Q: An arginine lies on a strand of the target amid hydrophobic side chains, an unusual setting for a charged residue. The target is a Roadblock/LAMTOR2 domain-containing protein from Candidatus Bathyarchaeota, and the binder is a nanobody, numbered sequentially along its chain.

Target: MVKKTRKQENATAIIVEEDELASNSEEDQVFTDLSEKLAEIRKEKGVIGYILRNTTSAMIDLKEPEKIVEYALFASRVMDSSREISNLFELGDIKSTVVEGKETNALCSNINGNQISIFMEKSVDHADISKRISP

Starting binder: QVQLQESGGGLVQAGGSLRLSCAASGSTSNIIAVGWYRQAPGKQRELLASIFRDGSTYYADSVKDRFTISRDNAKNTVYLQINSLKPEDTAVYYCNSLSFEGRLGFPDYWGQGTQVTVSS

Co-folded model of the target and the binder:
Amino acid sequence: MVKKTRKQENATAIIVEEDELASNSEEDQVFTDLSEKLAEIRKEKGVIGYILRNTTSAMIDLKEPEKIVEYALFASRVMDSSREISNLFELGDIKSTVVEGKETNALCSNINGNQISIFMEKSVDHADISKRISP
Amino acid sequence: QVQLQESGGGLVQAGGSLRLSCAASGSTSNIIAVGWYRQAPGKQRELLASIFRDGSTYYADSVKDRFTISRDNAKNTVYLQINSLKPEDTAVYYCNSLSFEGRLGFPDYWGQGTQVTVSS
Repeated sequence: MVKKTRKQENATAIIVEEDELASNSEEDQVFTDLSEKLAEIRKEKGVIGYILRNTTSAMIDLKEPEKIVEYALFASRVMDSSREISNLFELGDIKSTVVEGKETNALCSNINGNQISIFMEKSVDHADISKRISP
Repeated sequence: QVQLQESGGGLVQAGGSLRLSCAASGSTSNIIAVGWYRQAPGKQRELLASIFRDGSTYYADSVKDRFTISRDNAKNTVYLQINSLKPEDTAVYYCNSLSFEGRLGFPDYWGQGTQVTVSS
């Protein structure tokens, strides 16, 4: 007898922790607080998902699992580019970057060593999202 | 760091099959996804299939009925079975891995590619 098993084609959450690295307890506490806020934001209409990482841990939760690699690479490149720009112009730590695309907006922030990238449709107010993840 | 080596390409008649291999070495425990891409001359590289750390898979619509991605963790190798090949499948096939490396974020690594040529 075949049991009915249903797989929802919803988001894929990938949680990665590097067990052997020294933890930063303040950074990890902020990671936990942010993950709770991001879980709620992720449920909202028009929010595609998010990537959250620090030195030891990462969480990827996207409604389109086929785009995980693409969005992870995008997030990394935005953060690297922002750091290069800050160094070139001596801006100090960049708190956030907004990339507005044709169909998708991305909000990238750094909060106490935690890097956040939130992907959303054009109808979502990224300024509101930014306020909700701020300390 | 991850090194990737593709193999299994070659010349095949239309309707035929090939099994491509992507052998990974180095810091393979950091890999969270492996994808197969192809690039025909004058075209952009396109994603065909991915396999994630949790075993879930993705397939592009253009190949989902003909291509199968699978993994052998003991050999650190990901396979792409490509069936019912058509001349338009002619391309260089690449594997790519996405890792999580802490402060370095999500670096990706590419193999050198393996040529697949499908004759009519």

How do they meet?

A: The binder's CDR3 loop lies against that arginine, Arg53, and the neighbouring strands and helix, while CDR2 touches the helix near its start. All structures and binding changes here are computational predictions, not observations.

Q: Do Asn96→Tyr, Phe106→Tyr and Asp108→Gln, all in CDR3, help or harm binding?

A: They are predicted to harm it. Binder Phe106 starts among target Ile51, Arg53, Ala58, Ile60 and Ala72, a largely hydrophobic pocket that may not suit a hydroxyl. Asn96 grazes target Val69 and Asp108 rests on Leu73. The variant has no reliable pose, and no single replacement can be blamed.

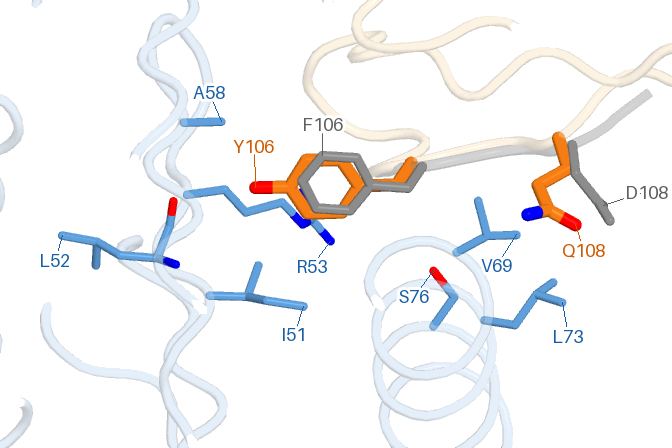
Phe106→Tyr and Asp108→Gln near target Ile51, Arg53 and Leu73, with old side chains gray, new ones orange and target residues blue. The close-ups each come from a single predicted structure, whose polar contacts are dashed; a bond that most other predictions lack is treated as absent in the text.

Q: Is the interaction likely to be reinforced by Phe100→Leu in CDR3?

A: No, it is predicted to be undermined. The ring spans target Val16, Glu18, Arg53 and Thr56 through Ala58. Leucine's placement is uncertain, but it probably covers less of that surface.

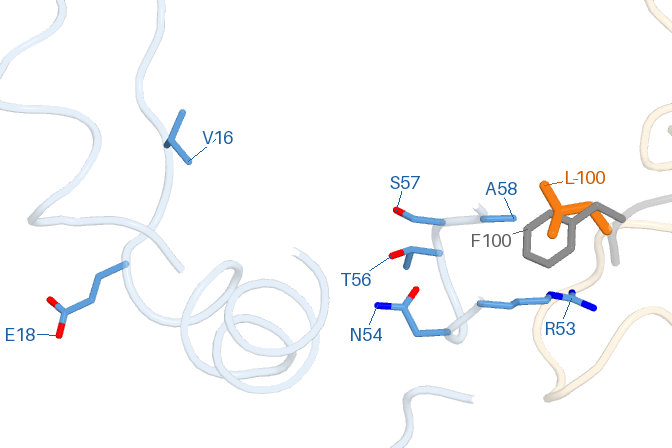
Phe100→Leu beside target Val16, Arg53 and Ala58.

Q: Is Gly105→Asn, also in CDR3, a gain or a loss?

A: A predicted loss, with no dependable binding geometry. The glycine only brushes target Arg53 and Ser76, so its value may lie in its small size or backbone freedom.

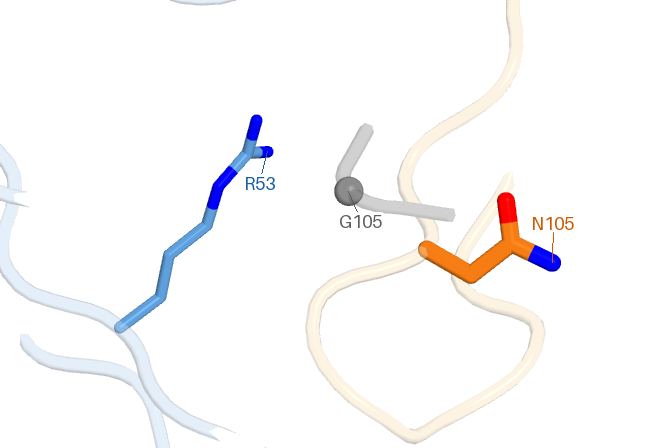
Gly105→Asn beside target Arg53.

Q: Should I expect Ile32→Phe, Tyr58→Met and Leu98→Pro, one in each CDR, to boost binding?

A: No, expect a decline. Binder Ile32 skims target Val16 and Ile60, Tyr58 lies against Glu66, and Leu98 covers Val69, Ala72 and Leu73 on the helix. Proline might disturb that cover, but the new arrangement is unresolved and the effects are inseparable.

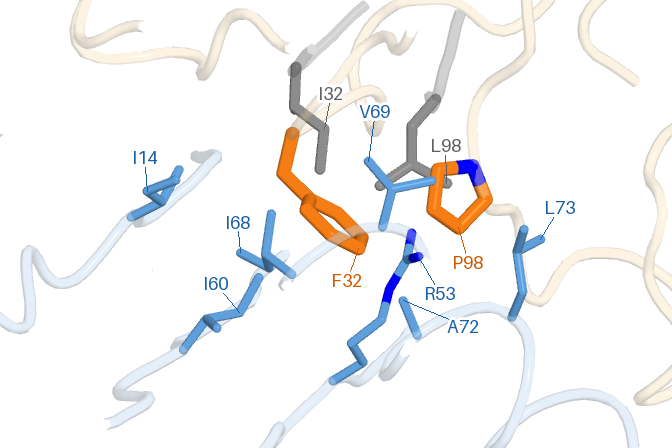
Ile32→Phe and Leu98→Pro near target Ile60, Val69 and Leu73.

Q: Say we put Gly105→Leu into the binder. Gain, loss or no real change?

A: Loss, as modelled, again without a trustworthy pose. A hydrophobic side chain fails like the polar one, suggesting that the spot near target Arg53 lacks room or needs glycine's flexibility.

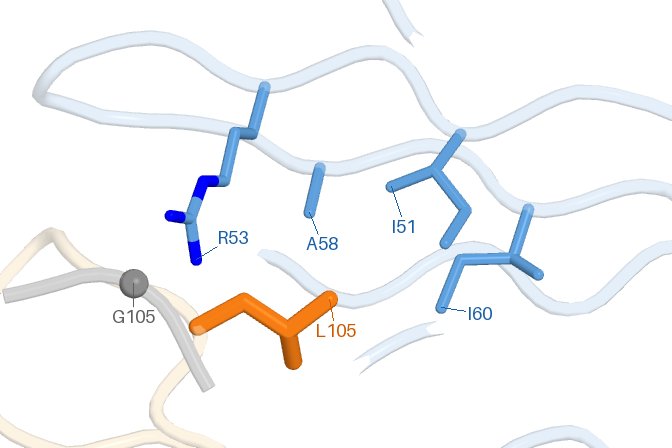
Gly105→Leu near target Ile51, Arg53 and Ile60.

Q: How do the binder replacements Arg53→Glu, Tyr58→Lys and Phe106→Asp alter recognition?

A: Predicted recognition worsens, and the complex becomes ill defined. The binder's own Arg53, in CDR2, starts with just a glancing contact to target Val16. Putting a carboxylate in Phe106's hydrophobic pocket looks costly, though losing Tyr58's ring may contribute too.

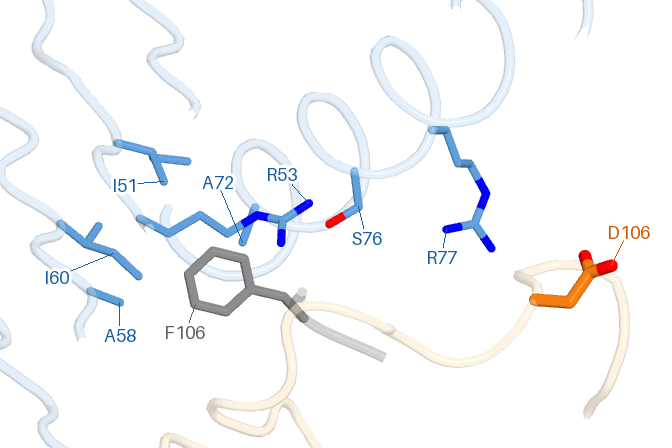
Phe106→Asp laid onto the earlier design's pose, among target Ile51, Arg53 and Ile60.

Q: Does Phe100→Val help or harm?

A: It harms predicted binding. No firm pose emerges, but as with leucine, a smaller aliphatic group probably cannot replace the broad ring between target Val16 and Ala58.

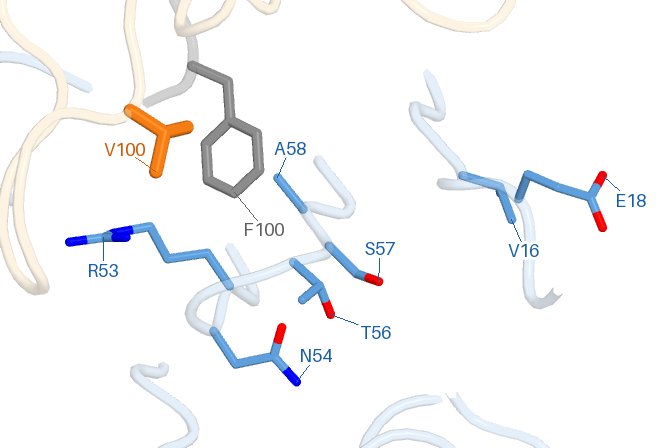
Phe100→Val beside target Val16, Arg53 and Ala58.

Q: Is Asp108→Asn likely to reinforce the interaction?

A: No, the prediction leaves it about as is. The side chain shifts from target Leu73 to Val69, and binder Phe106 loses its backbone hydrogen bond to Ser76. The charge seems dispensable, but the starting design remains the current lead.

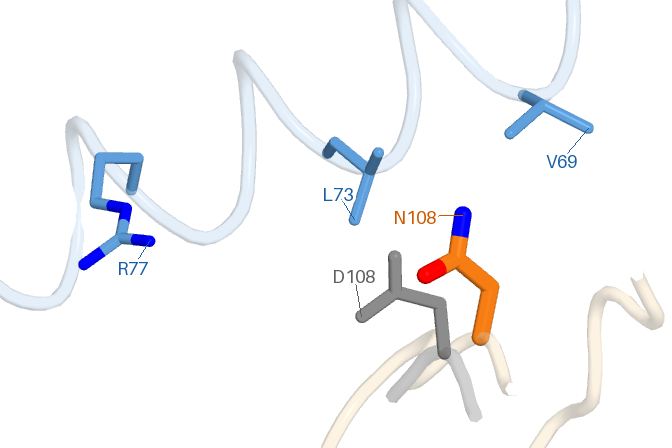
Asp108→Asn near target Val69, Leu73 and Arg77.

Q: Is Asp54→Ser in CDR2, with Phe100→Arg and Arg103→Lys in CDR3, a gain or a loss?

A: Seemingly a loss, with no settled pose predicted. Binder Asp54 hardly reaches target Thr12, but Arg103 has a salt bridge to Glu27, a backbone hydrogen bond to Arg53 and contact with Thr55. Exchanging Phe100's ring for a positive charge near target Arg53 is one plausible cause.

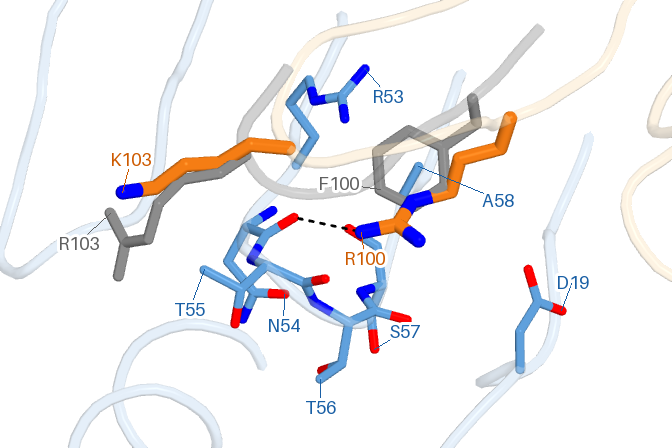
Phe100→Arg and Arg103→Lys near target Arg53, Thr55 and Ala58.

Q: Should I expect a boost from Gly105→Tyr?

A: No, expect a decline. Its contacts cannot be assigned, but a bulky ring faring poorly fits the idea that the loop needs glycine where it passes target Arg53 and Ser76.

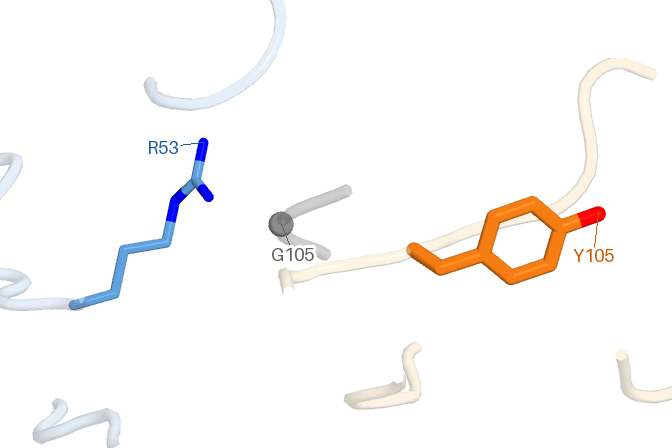
Gly105→Tyr laid onto the earlier design's pose, beside target Arg53.

Q: Say the binder carries Asp54→Asn alone. Gain, loss or no real change?

A: A large predicted gain. Where aspartate only grazes target Thr12, asparagine hydrogen-bonds to the backbone of Thr12 and Ala13 and leans on Ile14. An amide can donate hydrogen bonds where a carboxylate cannot, which likely explains it. Binder Asn30, Ile32 and Arg53 also settle onto target Val16, Ile60 and Ile14, respectively. This becomes the current lead.

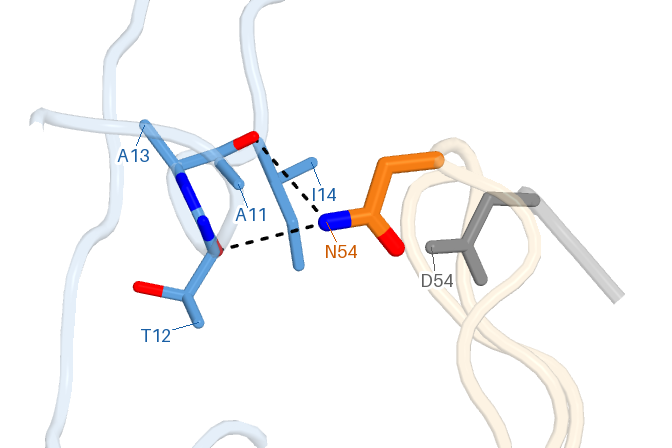
Asp54→Asn beside target Thr12, Ala13 and Ile14.

Q: How do Phe52→Asn and Tyr58→Asn in CDR2, plus Gly102→Lys in CDR3, alter recognition?

A: It worsens sharply in the prediction. In the current lead, Phe52 sits against target Ile14, Pro65 and Ile68, Tyr58 meets Glu66, and Gly102's backbone hydrogen-bonds to Arg53. Small polar groups may be poor substitutes for the rings, though the step yields no clear structure and isolates nothing.

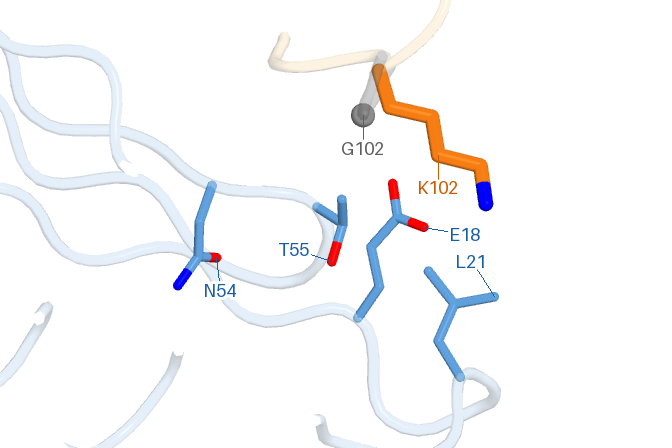
Gly102→Lys near target Glu18, Asn54 and Thr55.

Q: Do Ala33→Ile in CDR1, Asn54→Arg and Gly102→Asn help or harm?

A: They harm predicted binding greatly, leaving the pose in doubt. Binder Ala33 only skims target Val69. Losing the amide that bonds to target Thr12 and Ala13 could be responsible, as could altering Gly102 beside target Arg53.

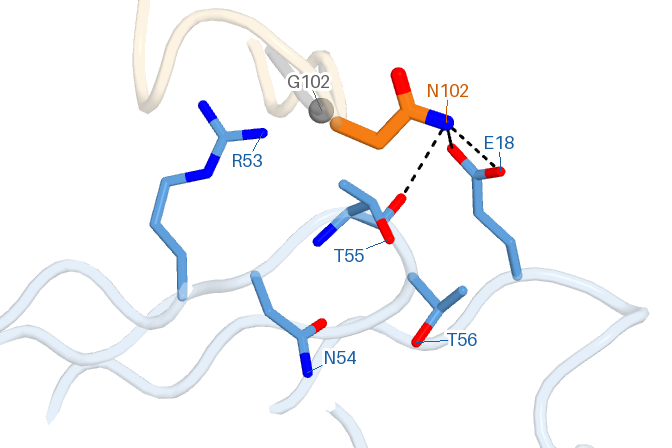
Gly102→Asn near target Arg53, Asn54 and Thr55.

Q: Are Leu98→Tyr, Gly105→Lys and Phe106→Met likely to reinforce the interaction?

A: No, they are expected to undermine it severely. Together they change the leucine on target Val69 and Leu73, the sensitive glycine and the ring beside Ile51 and Ile60. With no credible pose, their shares are unknown.

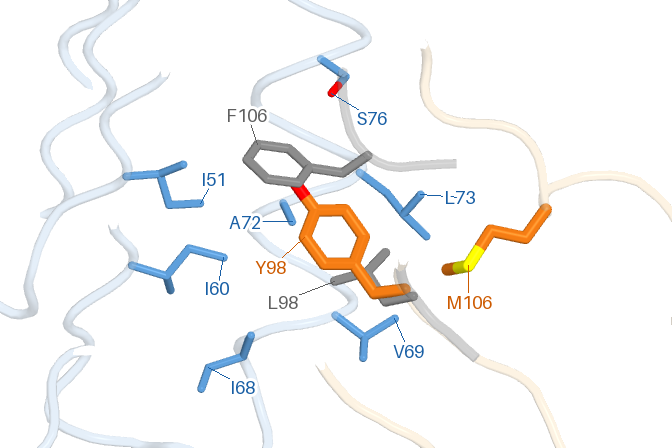
Phe106→Met and Leu98→Tyr laid onto the earlier design's pose, near target Ile51, Ile60 and Val69.

Q: Is Ala33→Leu, with Ser99→Val and Pro107→Ala in CDR3, a gain or a loss?

A: A predicted gain, and all three are carried into the current lead. Leu33 reaches target Ile68 and Val69, which suit a longer hydrophobic side chain. Position 99 still makes no steady contact, and Ala107 newly brushes Leu73. Binder Leu47 gains target Glu66, and Tyr58 gains Gln8 and Pro65. In exchange, binder Ile32 leaves Val16, Asn54 leaves Ile14, and Gly102 loses its bond to Arg53. Leu33 is a plausible contributor, but it is not tested alone.

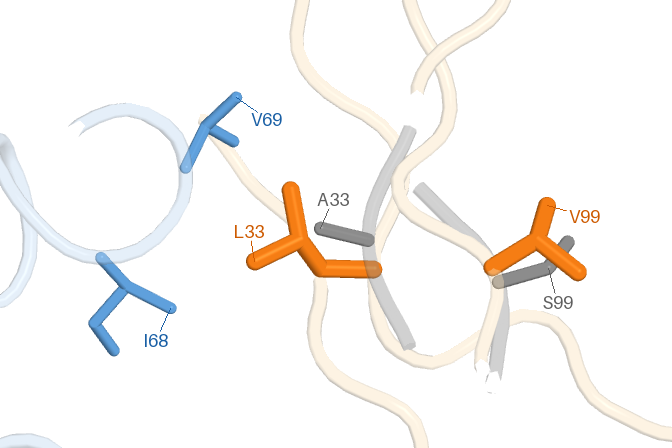
Ala33→Leu and Ser99→Val, with target Ile68 and Val69.

Q: Should I expect Leu98→Trp, Arg103→Lys and Asp108→Asn to boost binding?

A: No, expect a steep decline. Trp98 keeps target Val69 and Ala72 but loses Leu73, and Asn108 also leaves Leu73, merely grazing Val69. Lys103 touches Arg53 and Thr55 as lightly as the arginine now does. Binder Leu33 loses Val69, and Tyr58 loses Gln8 and Pro65. Since Asp108→Asn alone is about neutral in the starting design, tryptophan's bulk is a reasonable suspect.

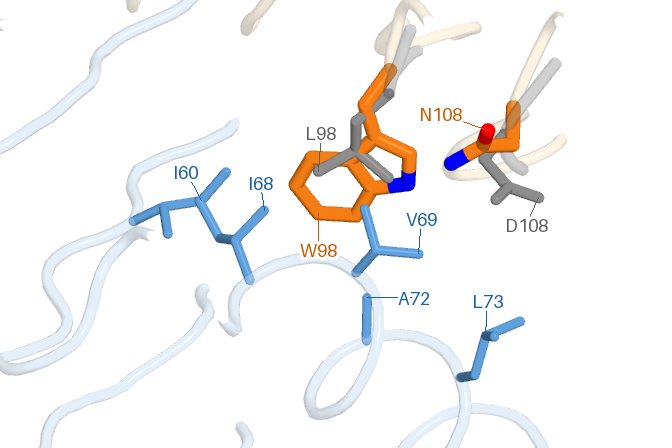
Leu98→Trp and Asp108→Asn near target Val69, Ala72 and Leu73.

Q: Say we introduce Asn96→Asp, Leu98→His and Gly105→Tyr. Gain, loss or no real change?

A: A large predicted loss, without a convincing pose. Asp96 brings charge near target Val69, and histidine puts a polar ring where leucine covers the hydrophobic helix face. Gly105→Tyr is already unfavorable alone in the starting design, but all three may contribute.

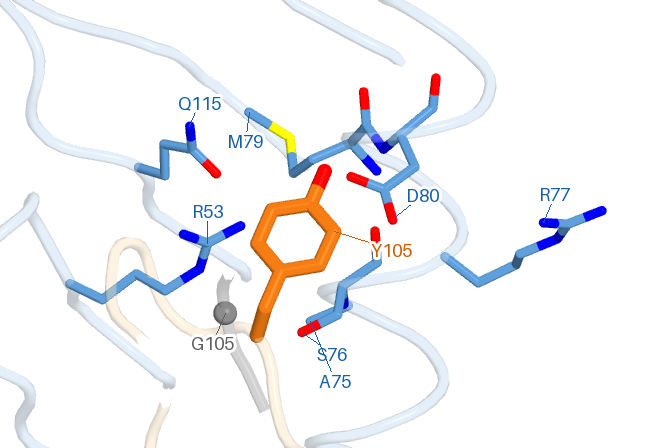
Gly105→Tyr laid onto the earlier design's pose, near target Arg53, Ser76 and Arg77.

Q: Which design is best overall?

A: The one with Ala33→Leu, Asp54→Asn, Ser99→Val and Pro107→Ala. Its predicted binding is far better than the start's, and its interface is confidently modelled. That includes hydrogen bonds from binder framework residues Lys64, Phe67 and Thr68 to target Arg6.

Final binder: QVQLQESGGGLVQAGGSLRLSCAASGSTSNIILVGWYRQAPGKQRELLASIFRNGSTYYADSVKDRFTISRDNAKNTVYLQINSLKPEDTAVYYCNSLVFEGRLGFADYWGQGTQVTVSS

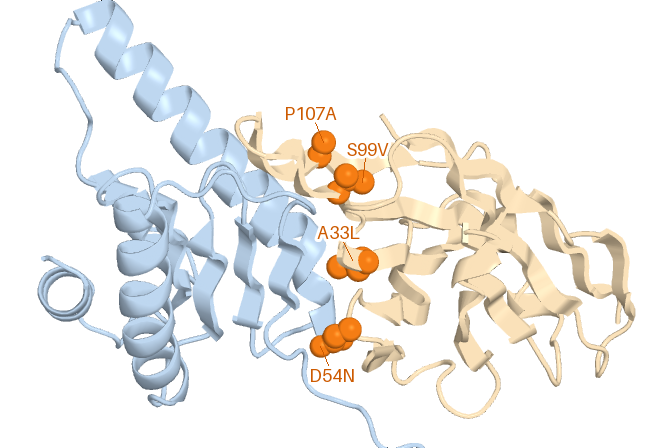
The whole final complex, with the target pale blue, the binder pale orange and side chains that differ from the start as orange spheres.

Q: What does this target want from a binder?

A: The predictions favor phenylalanines at binder positions 100 and 106, both against target Arg53, with glycine at 105. They favor a neutral amide at binder 54, facing target Thr12. Along the target helix from Pro65 to Leu73, they favor leucines at binder 33 and 98 and aromatic rings at 52 and 58. Those four preferences, like the one at 106, rest on contacts and combined replacements, so they are less certain.

The predictions argue against shrinking Phe100 or giving position 105 a side chain and, more tentatively, against polar or oversized groups in place of Leu98 and Phe106.